Target, a YokE-like PH domain-containing protein from Bacillales: MRNEQDALSLVRASLKEDEEVRQSLFGTVHLPFMSARRKRKGLLVATNQRLAFYTQQFGTETFEPYDYKEIDAVETRHHYAHGQQVVVQQDGQEQILSAIESANIFDCVNFIQQKI

Starting binder, an antibody Fv: VH: EVQLQESGPSLVKPSQTLSLTCSVTGDSDDVDSWSWIRKFPGNKLEYMGYISARGRIFYHPSLKSRISITRDTSKNQHYLQLSSVTTEDTATYYCANLVLQYWGEGTLVTVSA VL: DIVLTQSPATLSVTPGDSVSLSCRASQSVDIQLHWYQQKSHESPRLLIKYASYSASGIPSRFSGSGSGTDFTLSINSVETEDFGMYFCQQSRSFPFTFGGGTKLEIK

Co-folded model of the target and the binder:
Amino acid sequence: MRNEQDALSLVRASLKEDEEVRQSLFGTVHLPFMSARRKRKGLLVATNQRLAFYTQQFGTETFEPYDYKEIDAVETRHHYAHGQQVVVQQDGQEQILSAIESANIFDCVNFIQQKI
Amino acid sequence: EVQLQESGPSLVKPSQTLSLTCSVTGDSDDVDSWSWIRKFPGNKLEYMGYISARGRIFYHPSLKSRISITRDTSKNQHYLQLSSVTTEDTATYYCANLVLQYWGEGTLVTVSA
Amino acid sequence: DIVLTQSPATLSVTPGDSVSLSCRASQSVDIQLHWYQQKSHESPRLLIKYASYSASGIPSRFSGSGSGTDFTLSINSVETEDFGMYFCQQSRSFPFTFGGGTKLEIK
Repeated sequence: MRNEQDALSLVRASLKEDEEVRQSLFGTVHLPFMSARRKRKGLLVATNQRLAFYTQQFGTETFEPYDYKEIDAVETRHHYAHGQQVVVQQDGQEQILSAIESANIFDCVNFIQQKI
Repeated sequence: EVQLQESGPSLVKPSQTLSLTCSVTGDSDDVDSWSWIRKFPGNKLEYMGYISARGRIFYHPSLKSRISITRDTSKNQHYLQLSSVTTEDTATYYCANLVLQYWGEGTLVTVSA
Repeated sequence: DIVLTQSPATLSVTPGDSVSLSCRASQSVDIQLHWYQQKSHESPRLLIKYASYSASGIPSRFSGSGSGTDFTLSINSVETEDFGMYFCQQSRSFPFTFGGGTKLEIK
């Protein structure tokens, strides 16, 4: 997937029939893999029902949904070299979106904050 | 378009409990966390506390012994109670959402003998 | 508690002037600093969130900058409707706190 519009179209198949995307961010999703992290272009989507991280790159598709009640915190981090990251604290783990290309980072963070 | 409106008494006597209601109307489906803020004479604002979407309560430490924030989701209302008030609690009280995007009109509460 | 110090306390200007309002935090709030306008007998209105992101419906003459401890709200070409109080607010650490305000008034 090349851009946010393409990614939003692709993620629709993983969403529930009555699920509506309310906020989305396109960037680099950090995925756990063995003892390291893999980085894939993808989406953070916040729907009327839950949060999800979605990737489709290198022949691999991932969809990682998290109910809002499972999320402990959402924050932004400012990296000197990489700009803003969105970090979701879930079950003692961090779910990270970096290199964000979307302009609405703080609208998305505020939306999630109001759901958790 | 979320609309908030405070209601309650405008005059409270010292040592009594101040009780306010915030009524939420309009398209509020995406707003589940609610705050109380007060503005003292002299334009000093204080963030009193909030109730999160999951019902967690966060109070300003200076108020923790006297404050209660609750909600009734079936009525789309949330409430402020502040016990043992003094004249120093005289302020305009506002309800708002957590991120302070939507504010009520405010209600002046005077604490006087 | 994180203390926000706004300066100047009062700023007297003529419509058409461009002005800058300062907010300084006692410790880093990263970019979790927000600006509000409050006119007489009105509720506060969110102008700028996260230091530099304009809220919906806010005129483009309002802009924000800064990170860490030093923040600025800029108003290019002040209009008569802009006079009133301006407050900064941090959401980095609970309890969230407000600055003491800057009064923007007609010269």

The site centers on a helical stretch of the target from F106 to K115. The light chain meets F106, D107 and N110, while the heavy chain covers N110 through I116 and reaches R22, K69, I71 and D72. Binder residues carry H: or L: for heavy or light chain, target residues have no prefix, and numbering is sequential along each chain. All structures and binding effects here are computed predictions, not experimental findings.

Swap in H:D30->N and H:R56->S, and the binder is predicted to end up much weaker. In CDR-H1, H:D30 forms a salt bridge with R22 and rests against F111, while H:R56 in CDR-H2 only grazes D72. The mutant has no reliable pose. Losing the charge that pairs with R22 is a plausible cause, but the two edits cannot be separated.

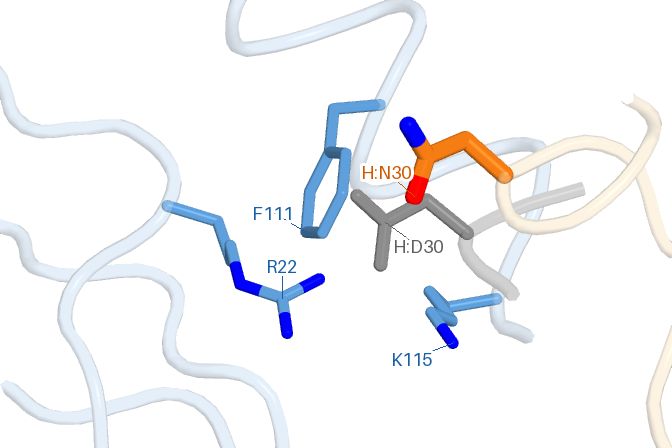
H:D30->N near R22, F111 and K115, with the old side chain gray, the new one orange and target residues blue. The close-ups each come from a single predicted structure, whose polar contacts are dashed; the discussion ignores those that don't recur across predictions.

Pairing H:D30->E with L:Q32->N makes predicted binding much weaker. Glutamate keeps the negative charge but adds a methylene, which may fit poorly between R22 and F111. L:Q32 in CDR-L1 has no lasting target contact, yet its edit could contribute, and no dependable pose emerges to settle the matter.

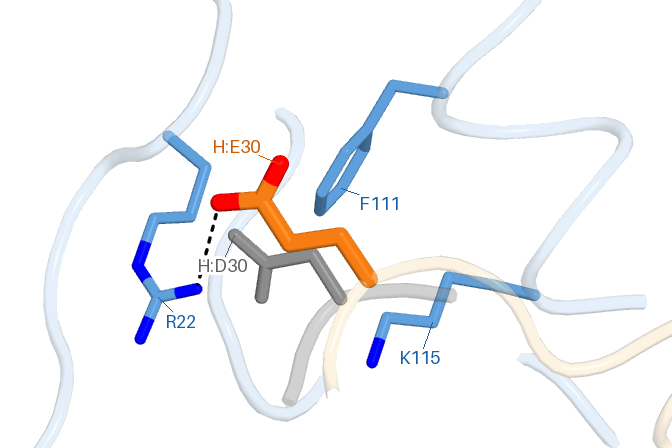
H:D30->E beside R22, F111 and K115.

Modelled binding after H:D30->P is weaker, and the pose is uncertain. This edit comes alone, so position 30 itself matters. Proline cannot pair with R22 and also constrains the backbone, and either effect could be responsible.

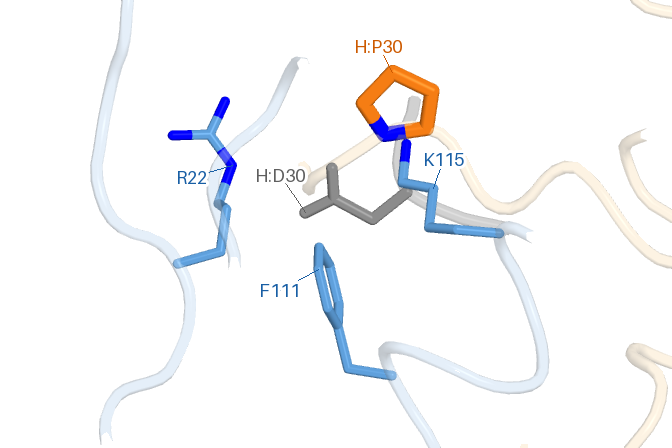
H:D30->P with R22, F111 and K115.

The computed verdict on H:V31->I with H:R54->I is reduced binding. H:V31 only brushes Q114, but H:R54 in CDR-H2 hydrogen-bonds to the backbone of K69 and I71, lies against K69 and forms a salt bridge with D72. Isoleucine cannot supply those polar contacts, which may explain the loss, though the mutant's pose is unresolved and either edit could matter.

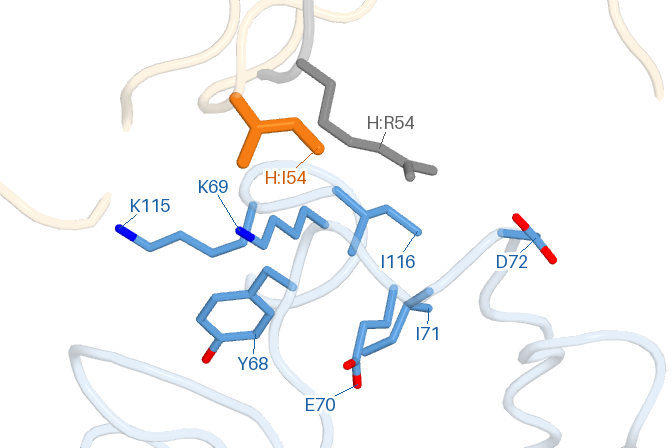
H:R54->I among target residues including K69, I71 and D72.

Together, L:Y50->K and L:Y53->R are predicted to make the binder bind much worse. Both CDR-L2 tyrosines lie against F106, with L:Y50 hydrogen-bonding to N110 and L:Y53 to D107. No credible pose is found for the mutant. Flexible, charged side chains probably cover F106 poorly, even with acidic D107 nearby.

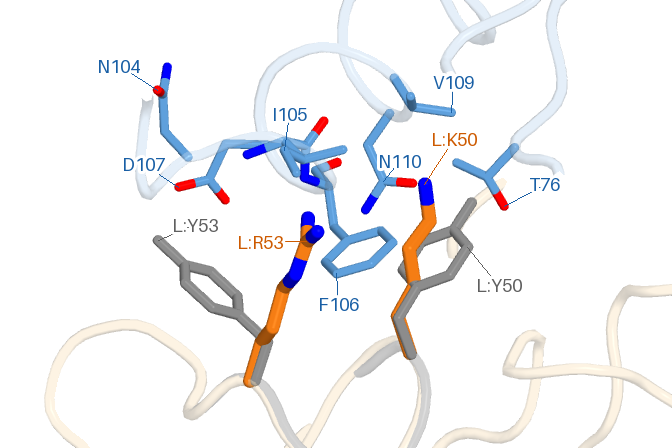
L:Y50->K and L:Y53->R near F106, D107 and N110, laid onto the baseline pose.

With H:N97->I, the modelled binder appears to bind much less tightly. The amide of H:N97 in CDR-H3 hydrogen-bonds to Q114. Isoleucine is similar in size but branched and nonpolar, so it may deprive Q114 of a partner. The mutant cannot be placed with confidence.

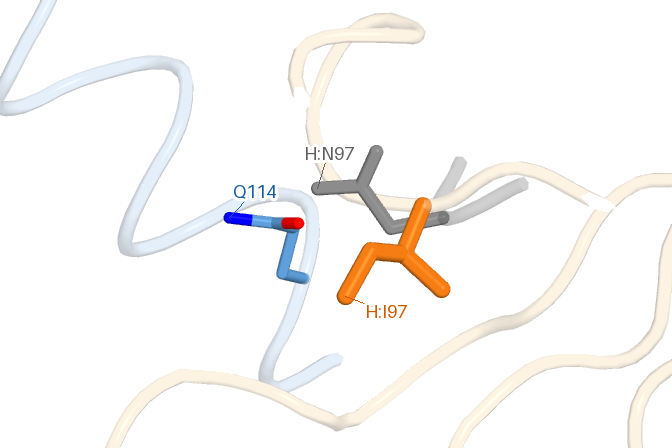
H:N97->I beside Q114, laid onto the baseline pose.

Swap in L:Y50->F and the prediction is a weaker binder, without a trustworthy pose. The ring that meets F106 is kept, and only the hydroxyl is removed. This suggests that the hydrogen bond to N110 matters and that an aromatic ring alone is not enough.

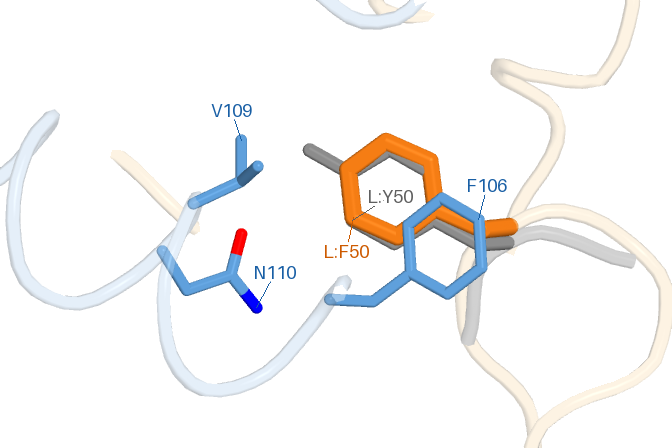
L:Y50->F with F106, V109 and N110.

Combining H:S52->F with H:V99->S makes computed binding much weaker. H:S52 in CDR-H2 just reaches I116, and H:V99 in CDR-H3 nestles against N110 and Q114. Phenylalanine may crowd the first spot, and serine may leave the second underfilled. With paired edits and no settled pose, both explanations remain guesses.

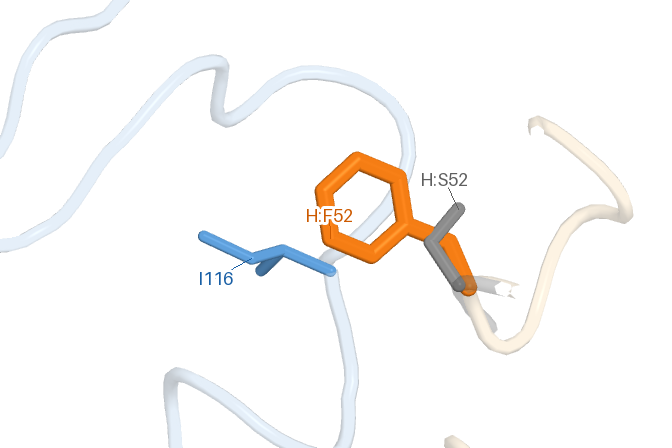
H:S52->F near I116, laid onto the baseline pose.

Predicted binding after H:R54->K is stronger, and this mutant becomes the baseline. Lysine keeps the contact with K69 and the hydrogen bond to the I71 backbone, and it also touches I116. It gives up the D72 salt bridge and the bond to the K69 backbone, so these seem dispensable. Its smaller charged tip may suit this loop better.

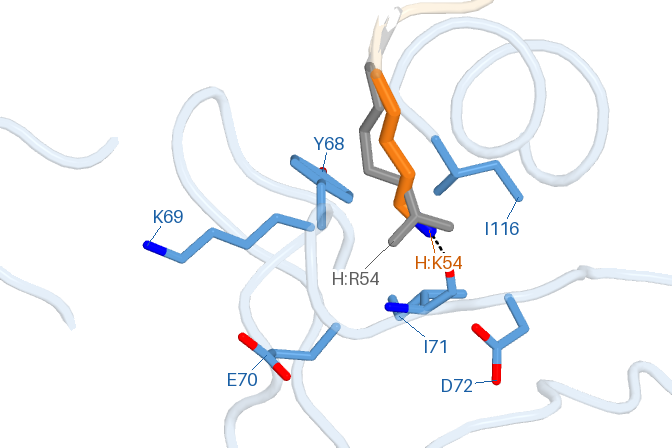
H:R54->K among target residues including K69, I71, D72 and I116.

The modelled verdict on L:Q32->K is improved binding, and the edit joins H:R54->K in the baseline. Neither glutamine nor lysine makes a persistent target contact here, so the contacts do not explain the gain.

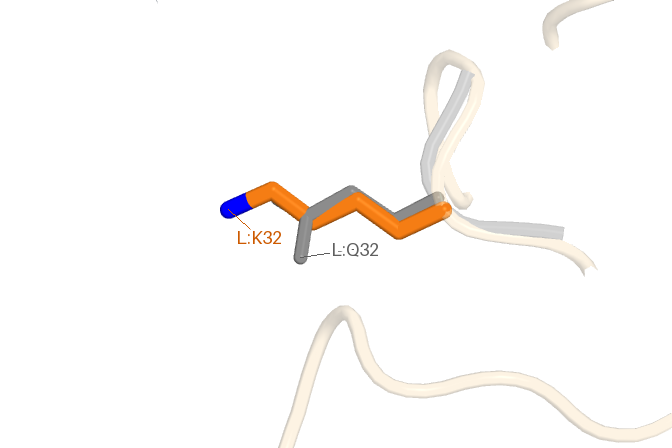
L:Q32->K, with no target residue close enough to draw.

H:I57->T is predicted to leave binding about the same. Neither side chain at this CDR-H2 position steadily touches the target. Elsewhere, H:S33 gains contact and a backbone hydrogen bond with Q114, while H:V99 loses its backbone bond to that residue, shifts that may offset each other. The baseline keeps isoleucine.

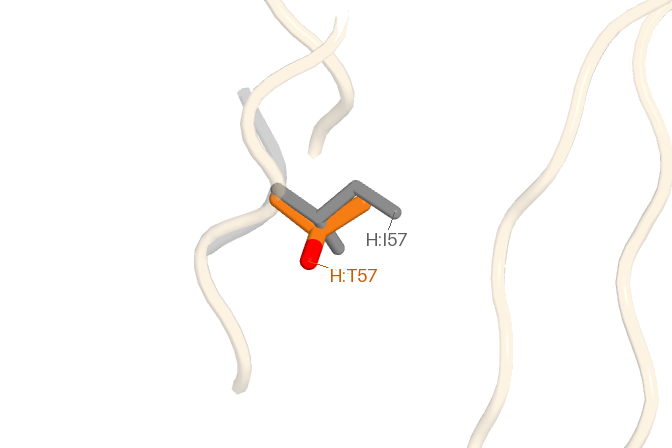
H:I57->T, with no target residue within drawing range.

With L:K49->S, the binder is expected to bind less tightly. This framework lysine forms a salt bridge with D107, whereas short, neutral serine makes no stable contact. L:Y50 also stops lying against N110, and the same shifts around Q114 appear as in the previous mutant. Since those accompanied little change there, the lost salt bridge is the likelier cause. Lysine stays.

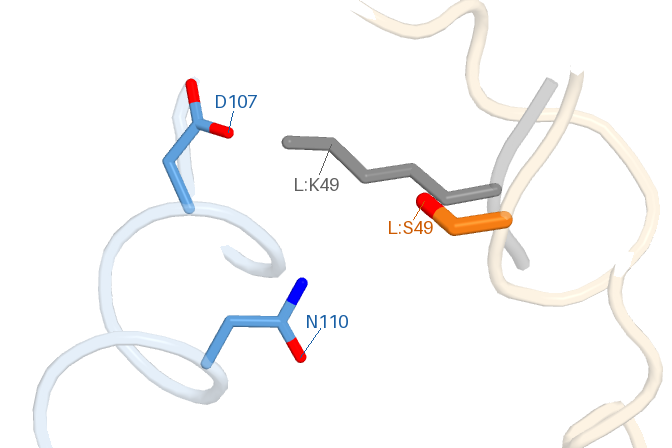
L:K49->S near D107 and N110.

Swap in H:K54->D and the computed result is a much weaker binder with no convincing pose. Lysine lies along K69 and donates a hydrogen bond to the I71 backbone. Aspartate is short, cannot donate that bond, and brings negative charge near backbone carbonyls and D72. Taken with the arginine and isoleucine results, this points to a need for a long, positive donor.

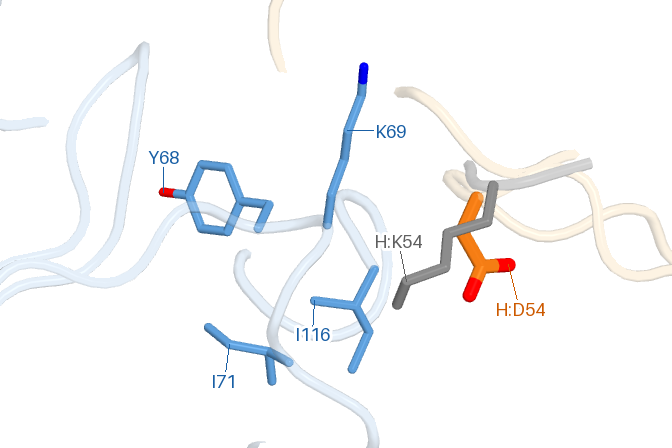
H:K54->D near Y68, K69, I71 and I116, laid onto the baseline pose.

H:D32->F makes predicted binding much weaker. In the baseline, this CDR-H1 aspartate has a backbone hydrogen bond with Q114 and a salt bridge with K115. Phenylalanine keeps the backbone bond and leans on K115, but cannot pair with its charge. H:D30 gains a salt bridge to K115 and H:K54 a bond to the K69 backbone, yet these apparently do not replace an acid at position 32.

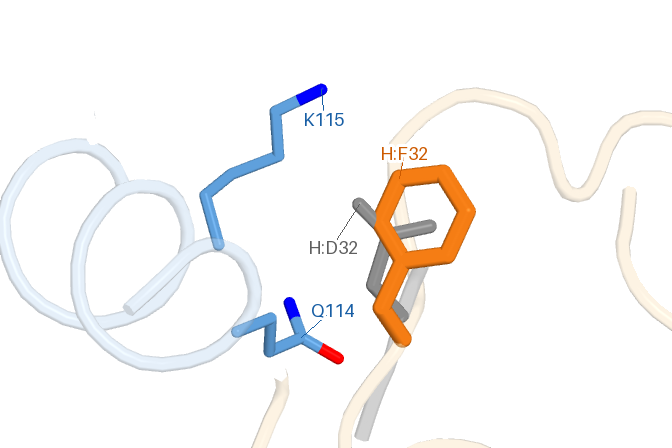
H:D32->F beside Q114 and K115.

Modelled binding after H:D29->Q with H:D32->E is stronger, and both edits enter the baseline. H:E32 keeps the Q114 backbone bond and the K115 salt bridge, and its longer side chain also lies against K115. H:Q29 loses the backbone hydrogen bond that H:D29 made to K115 and only skims R22 and K115. Elsewhere, H:D30 gains a salt bridge with K115, and H:V99 loses its backbone bond to Q114. Combining charge with closer packing at K115 may explain the gain, but neither edit is tested alone.

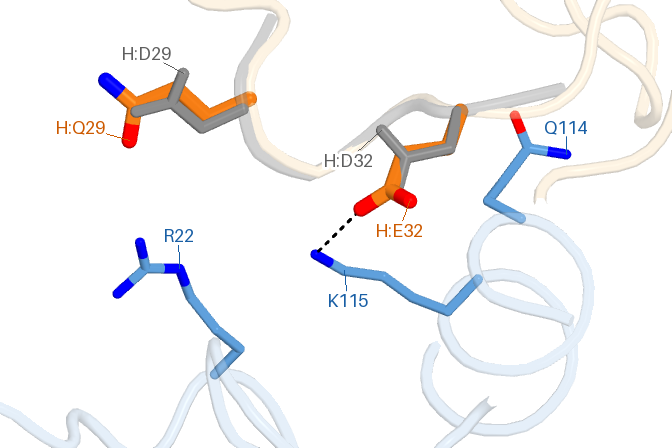
H:D32->E and H:D29->Q with R22, Q114 and K115.

The best design overall carries H:D29->Q, H:D32->E, H:R54->K and L:Q32->K. It has a confidently modelled interface and is predicted to bind far better than the starting Fv.

Final sequence: VH: EVQLQESGPSLVKPSQTLSLTCSVTGDSQDVESWSWIRKFPGNKLEYMGYISAKGRIFYHPSLKSRISITRDTSKNQHYLQLSSVTTEDTATYYCANLVLQYWGEGTLVTVSA VL: DIVLTQSPATLSVTPGDSVSLSCRASQSVDIKLHWYQQKSHESPRLLIKYASYSASGIPSRFSGSGSGTDFTLSINSVETEDFGMYFCQQSRSFPFTFGGGTKLEIK

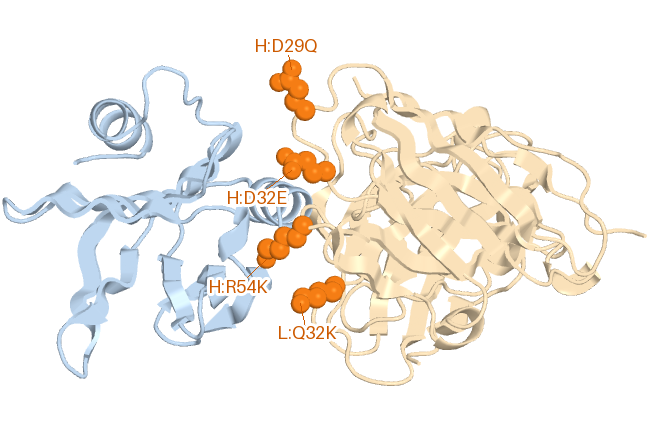
The final complex, with the target pale blue, the binder pale orange and the side chains that differ from the start as orange spheres.

For this target, the predictions favor complementary charges around a closely fitted helix. R22 and K115 call for acids, with aspartate at H:30 and glutamate or aspartate at H:32. D107 calls for lysine at L:49, and the backbone at I71 suits lysine at H:54 better than arginine. Along the helix, the models favor tyrosines at L:50 and L:53 over F106, the L:50 hydroxyl for N110, and asparagine at H:97 for Q114. The final interface also keeps small or compact residues at H:S33, H:A53, H:V99 and L:I31, none tested alone, and lysine at L:32 is favored for reasons that remain unclear.

The predictions argue against removing the acids at H:30 and H:32 or the lysine at L:49, placing an acid at H:54, exchanging the tyrosine pair for charged residues, and replacing the hydrogen-bonding side chains at H:97 and L:50 with nonpolar ones.